Client: What is the starting design, and how does it sit on its target?

Consultant: It is a nanobody against a phage tail assembly chaperone-like domain-containing protein from Achromobacter. Every structure and binding effect here is computed, with no laboratory measurement behind it.

Client: Here are the sequences, each numbered sequentially, without an antibody scheme.

Target: MAFVWKNSGWFESIEGGYRVDPEYKAELMTGQVIEHYIATAEDGRPYLEKRPDPTVENLAQAVRADRDELLRLSDWSQMPDVSESIRAAYVPYRQALRDITSQARFPMNVVFPEKPKAN

Nanobody: QVQLQESGGGLVQAGGSLRLSCAASGTPIEIHDMGWYRQAPGKQREWVAGIDPDGDTDYADFVKGRFTISRDNAKNTVFLQMNSLKPEDTAVYYCNRYDRGSGLAYYPWGKGTQVTVSS

Structure prediction before any mutation:
């Protein structure tokens, strides 16, 4: 069981980490989903800190980062030795990713395209 | 619009097993930490298990090796295998993502799936 916190992560054991009891870890993990994130105090203790309201620029950068990662993860579909059916299936997916900033809600509640289904 | 759909719950006798599914649409889960949560009547929602994009898993202490989280990125789905169920596992089970500091809000909660464990 990983109950040692360091550098935004949980470990079973790590030098310089901060050990918590299981109930406190569960409390932190529960709160992280809502309006808080797990921050690190100066002494290394993890605690819930209220998330600041994101700016429009912060949200836009987050959407672009997710889009860019999904494009990188799908680059294989455009390699020369990939079948034409697979390449063709991924073209509209990748185009929708490139066009993510054109959604009317951008950057607020964007909807990412679904990957082509495997046949 | 982003939707999470939990399924696989039901009524089971103590010591039984269930496999929960969480299918996501409108968002790719493969690049995010995903988790399972539960809420019993009259109690606060609590974290149960998590899985990161690399497949590393983490669990609340009260599952004691009884539960296994997994993911199938091709199906955009997260699973929770629950073995050796106890009456205290009775709850509505939900899935959601963690924020990696991107500033994006959590996904809208799904309806959850009811798990009821009888003596």
């Amino acid at each position: 069981m990983a109950f040692v916190w360091k550098n935004s992560g949980w470990f079973e054991s790590i030098e310089g980490g901060y050990r918590v009891d299981p109930e406190y870890k569960a409390e932190l993990m529960t709160g992280q989903v809502i309006e808080h994130y797990i921050a690190t105090a100066e002494d290394g203790r993890p605690y819930l800190e209220k998330r600041p309201d994101p700016t429009v620029e912060n949200l836009a950068q987050a959407v672009r980062a997710d889009r860019d990662e999904l494009l990188r993860l799908s680059d294989w579909s455009q390699m020369p030795d990939v079948s034409e059916s697979i390449r063709a299936a991924y073209v509209p997916y990748r185009q929708a990713l490139r066009d993510i900033t054109s959604q009317a809600r951008f950057p607020m509640n964007v909807v990412f395209p679904e990957k082509p289904k495997a046949n | 619009q982003v939707q999470l759909q939990e399924s696989g719950g039901g009524l089971v006798q103590a010591g039984g097993s269930l496999r929960l599914s969480c299918a996501a649409s409108g968002t790719p889960i493969e690049i995010h930490d995903m988790g399972w949560y539960r809420q019993a009547p009259g109690k606060q929602r609590e974290w149960v298990a998590g899985i990161d994009p690399d497949g590393d898993t983490d669990y609340a202490d009260f599952v004691k090796g009884r539960f296994t989280i997994s993911r199938d990125n091709a199906k955009n789905t997260v699973f929770l295998q629950m073995n050796s169920l106890k009456p205290e596992d009775t709850a509505v089970y939900y899935c959601n993502r963690y924020d990696r500091g991107s500033g994006l809000a959590y996904y809208p909660w799904g309806k959850g799936t009811q798990v009821t464990v009888s003596s």

Consultant: In CDR1, P28, E30 and I31 gather around target L70, and E30 forms a salt bridge with target K115. CDR2's D58 pairs with target K25. Framework Y37, W47 and W109, with CDR3's Y98 and Y106, cover target M29, T30, V33 and I34.

Client: Do the nanobody edits D58Y and G103R favour binding or disfavour it?

Consultant: They are predicted to disfavour it. R103 in CDR3 reaches target N58 and D99 gains a hydrogen bond to target R51, but the pose shifts and Y58 loses the salt bridge to target K25. That lost charge pair may be the cost.

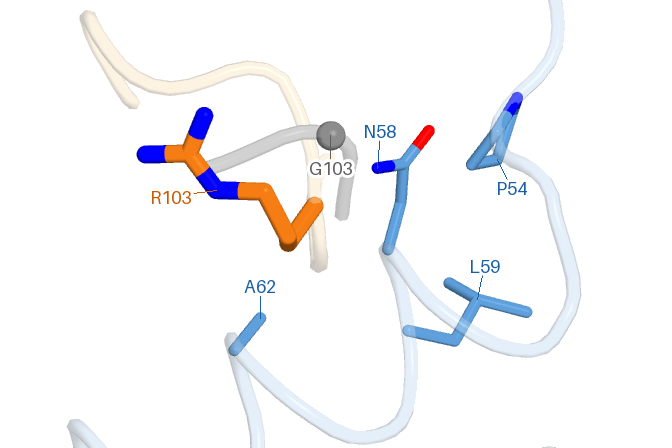
G103R near target P54, N58, L59 and A62, with the old side chain gray, the new one orange and target residues blue. Each close-up shows one of several predicted models, with close polar atoms joined by dashes; the text goes by what most predictions agree on, which may be fewer bonds.

Client: Is the I31K and S102H variant worth pursuing?

Consultant: No, predicted binding is far worse, with no reliable pose. I31 rested against target D66, E69 and L70, while S102 had no lasting contact. Losing isoleucine's hydrophobic fit is the likelier cause.

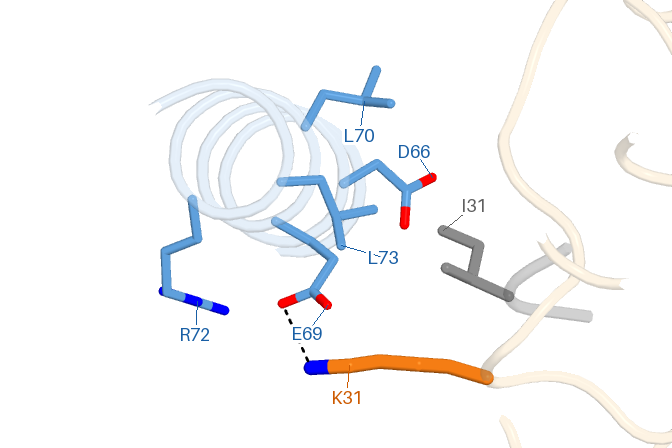
I31K near target D66, E69 and L70.

Client: Is G26D neutral for binding?

Consultant: No, the model finds it highly detrimental and cannot place the nanobody confidently. CDR1's G26 only grazes target F112, so this spot may need glycine's small size or backbone freedom.

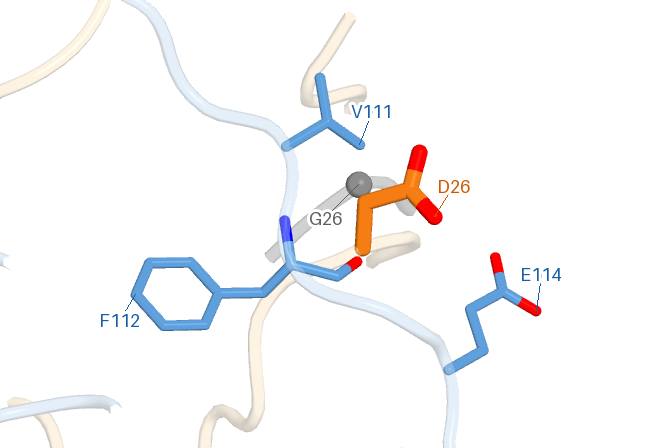
G26D, overlaid on the earlier pose, near target V111, F112 and E114.

Client: Do D33N and L104V give the target a stronger partner?

Consultant: Yes, a stronger one by prediction, and this becomes the baseline. CDR1 position 33 makes no stable contact either way. In CDR3, leucine only brushed target A62, whereas valine settles against target P54 and L59. The shorter side chain may fit better, though removing D33's charge could also contribute.

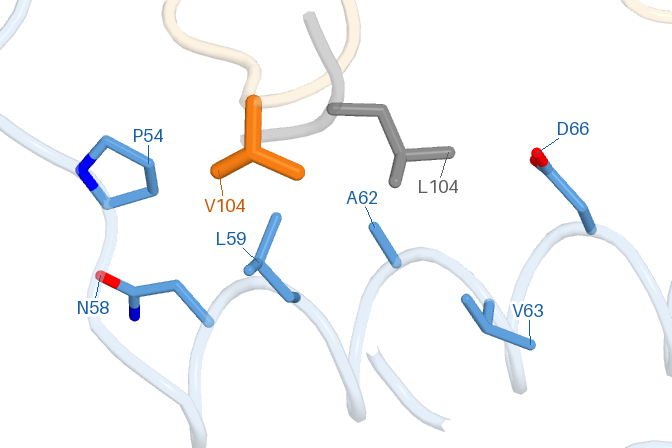
L104V near target P54, L59 and A62.

Client: Do R100K and G101S tend to improve or spoil binding?

Consultant: They are expected to spoil it. The pose changes, and CDR3 loses both R100's light touch on target S8 and Q32 and G101's backbone hydrogen bond to target R51. The loop may be less well anchored.

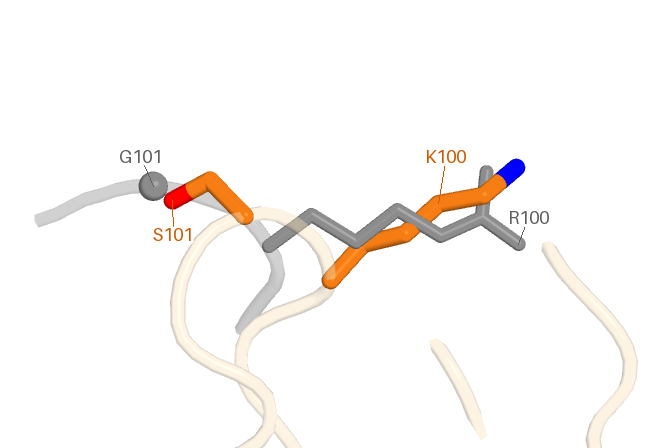
R100K and G101S, with the old binder overlaid on the new pose.

Client: Do T27L and A105K favour binding or disfavour it?

Consultant: They favour it in the model, and both join the baseline. CDR1 position 27 still has no settled contact, but CDR3's K105 reaches target P54, which alanine did not. Lysine's length and charge plausibly suit the acidic surroundings, although its effect is not isolated.

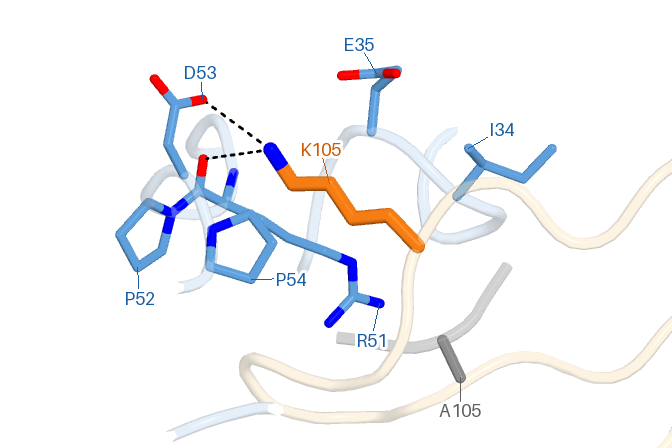
A105K near target E35, D53 and P54.

Client: On this baseline, are R100K and G101S worth pursuing?

Consultant: Not for binding, which is predicted to be about unchanged, so the baseline stays. This time K100 still skims target S8, Q32 and Y37, and S101 keeps the backbone bond to target R51. Perhaps the new baseline holds the loop more securely.

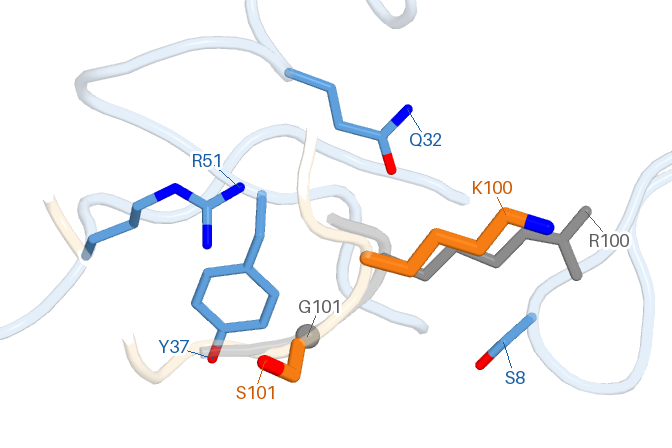
R100K and G101S near target S8, Q32, Y37 and R51.

Client: Are Y98F and Y106L neutral?

Consultant: Yes, roughly neutral in the prediction, and they are not kept. F98 still meets target M29 and Q32, though not V33, and L106 still covers target I34. G103 gains a backbone bond to target R51. Hydrophobic bulk seems to matter more here than the tyrosine hydroxyls.

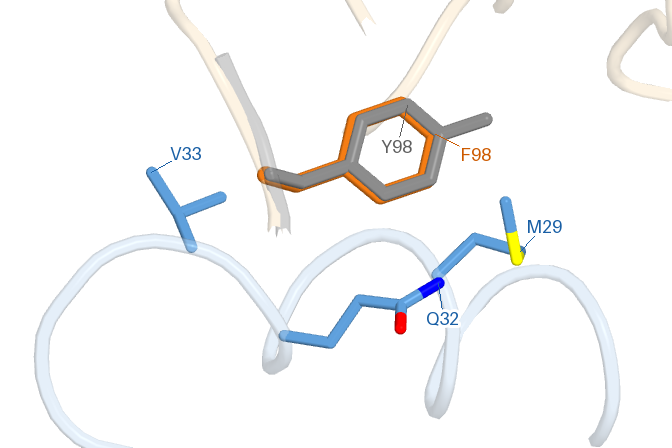
Y98F near target M29, Q32 and V33.

Client: Do R97S and K105S make a stronger partner?

Consultant: No, a far weaker one, as computed. S97 loses arginine's glancing contact with target D66, S105 no longer rests on target P54, and G101's bond to target R51 disappears. Removing two long, positive CDR3 side chains near acidic residues may be responsible, but their shares are unknown.

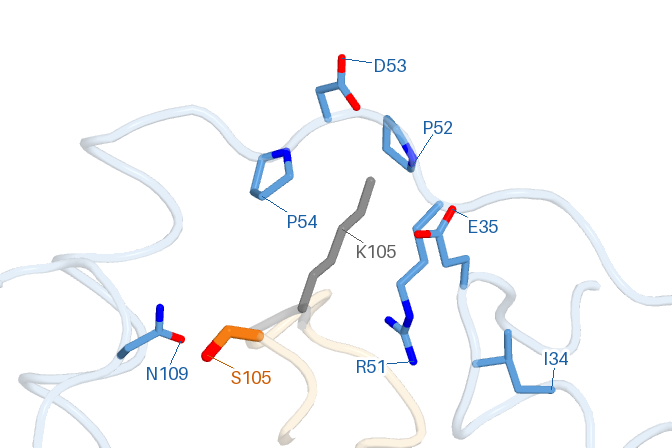
K105S near target E35, D53 and P54.

Client: Does E30R improve or spoil binding?

Consultant: It is predicted to spoil it. Arginine stays against target L73 but loses the contact with L70 and the salt bridge to target K115. Reversing the charge probably turns attraction into repulsion.

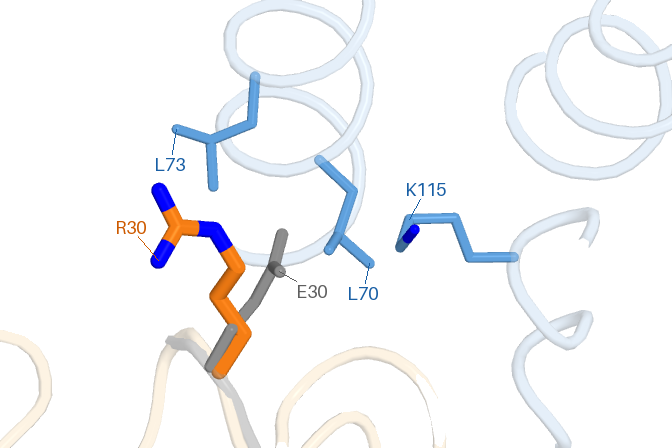
E30R near target L70, L73 and K115.

Client: Do P28E and V104P favour binding or disfavour it?

Consultant: The model disfavours them. E28 hydrogen-bonds to the backbone of target K115 but gives up proline's contact with F112. P104 meets target P54 and N58, where valine now only skirted L59 and A62, and G103 bonds to target R51. Those gains may not repay the lost nonpolar packing.

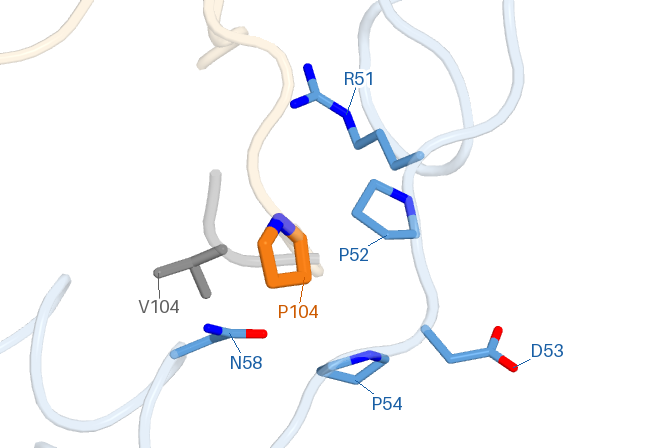
V104P near target P54 and N58, with the old binder overlaid on the new pose.

Client: Is E30K worth pursuing?

Consultant: No, predicted binding is much worse, and no dependable pose emerges. Like arginine, lysine removes the acidic partner of target K115. The contacts do not explain why it fares worse still.

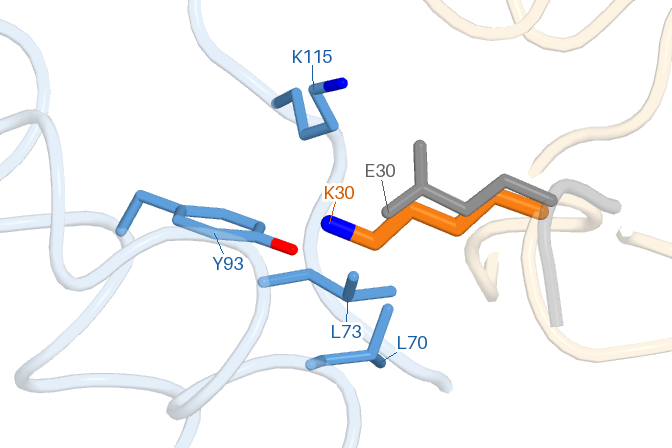
E30K, overlaid on the earlier pose, near target L70, L73 and K115.

Client: Are G26P and Y106I neutral?

Consultant: No, they are modelled as detrimental. In this baseline G26 makes a backbone-to-backbone hydrogen bond with target F112, which is lost with proline, a residue lacking an amide hydrogen. I106 also leaves target I34 for P54. Either loss could outweigh the new contacts of G103 and V104 with target R51 and N58.

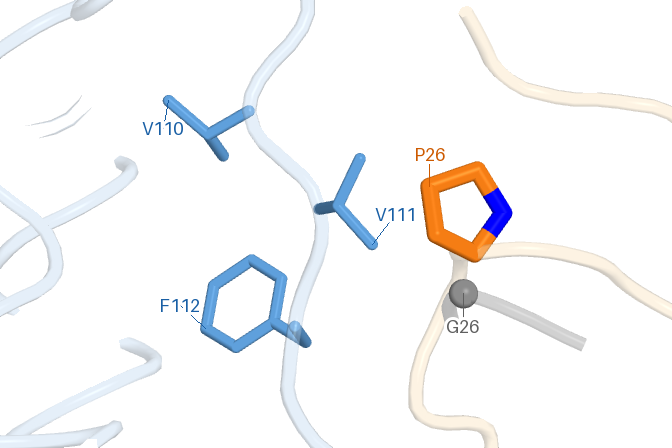
G26P near target V110, V111 and F112.

Client: Do I31T and N96R make a stronger partner?

Consultant: No, a weaker one by prediction. T31 keeps target E69 and L70 but loses D66, which H32 now hydrogen-bonds. CDR3's R96 strengthens a faint contact with target V33 and bonds to its backbone, while W109 loses target I34. Poorer hydrophobic packing may outweigh the added bonds.

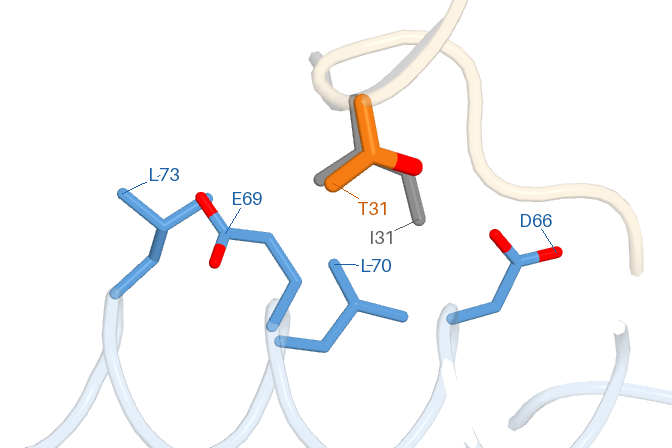
I31T near target D66, E69 and L70.

Client: Do I31R and V104L improve or spoil binding?

Consultant: They are expected to spoil it badly, leaving no trustworthy pose. The starting design accommodated L104, so suspicion falls on R31. Despite acidic target D66 and E69, this site seems to prefer isoleucine against target L70.

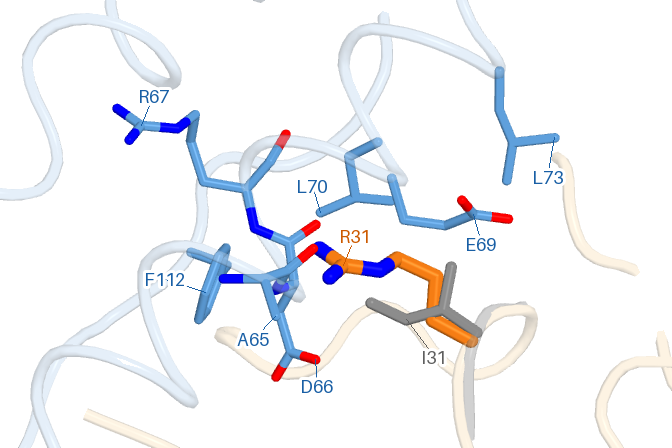
I31R, overlaid on the earlier pose, near target D66, E69 and L70.

Client: Does G101R favour binding or disfavour it?

Consultant: It is predicted to favour it, and enters the baseline. Arginine keeps the backbone bond to target R51, lies against A62 and forms a salt bridge with D66. R100 and V104 gain hydrogen bonds to target S8 and R51 respectively, although W47 loses target K25. The long side chain apparently reaches a charge partner while preserving the loop's anchor.

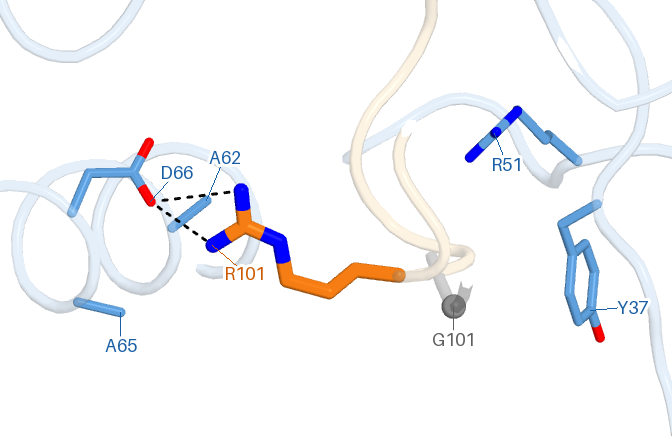
G101R near target R51, A62 and D66.

Client: Is Y107E worth pursuing?

Consultant: No, computed binding is worse. Both residues merely graze target I34, but elsewhere R101, V104 and K105 lose their respective contacts with target D66, R51 and P54. Tyrosine may support CDR3's shape, or the added negative charge may disturb it.

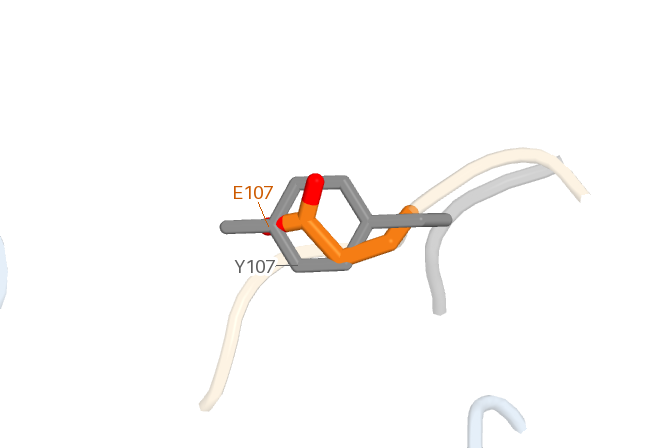
Y107E, with no target residue close enough to draw.

Client: Which design comes out best overall?

Consultant: The one carrying T27L, D33N, G101R, L104V and A105K. Its predicted binding is far better than the start's, with a confidently modelled interface.

Final nanobody: QVQLQESGGGLVQAGGSLRLSCAASGLPIEIHNMGWYRQAPGKQREWVAGIDPDGDTDYADFVKGRFTISRDNAKNTVFLQMNSLKPEDTAVYYCNRYDRRSGVKYYPWGKGTQVTVSS

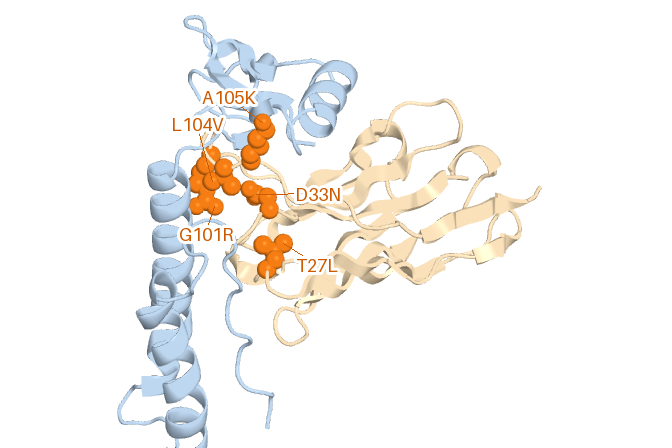
The whole final complex, target pale blue and binder pale orange, with side chains that differ from the start as orange spheres.

Client: What does this target want from a binder?

Consultant: In CDR1, the predictions favour glycine at 26 beside target F112, nonpolar P28 and I31 against target L70, and acidic E30 facing target K115. They retain D58 opposite target K25, and hydrophobic cover from nanobody Y37, W47, Y98, Y106 and W109 over target M29 to I34.

In CDR3, they favour backbone bonds to target R51 and long positive side chains: R101 for target D66, and K105, which in the final model forms salt bridges with target E35 and D53. They disfavour positive charge at 30, replacing G26 and making 107 acidic. Paired edits also caution against charged or polar residues at 31, and against shortening R97 and K105 together.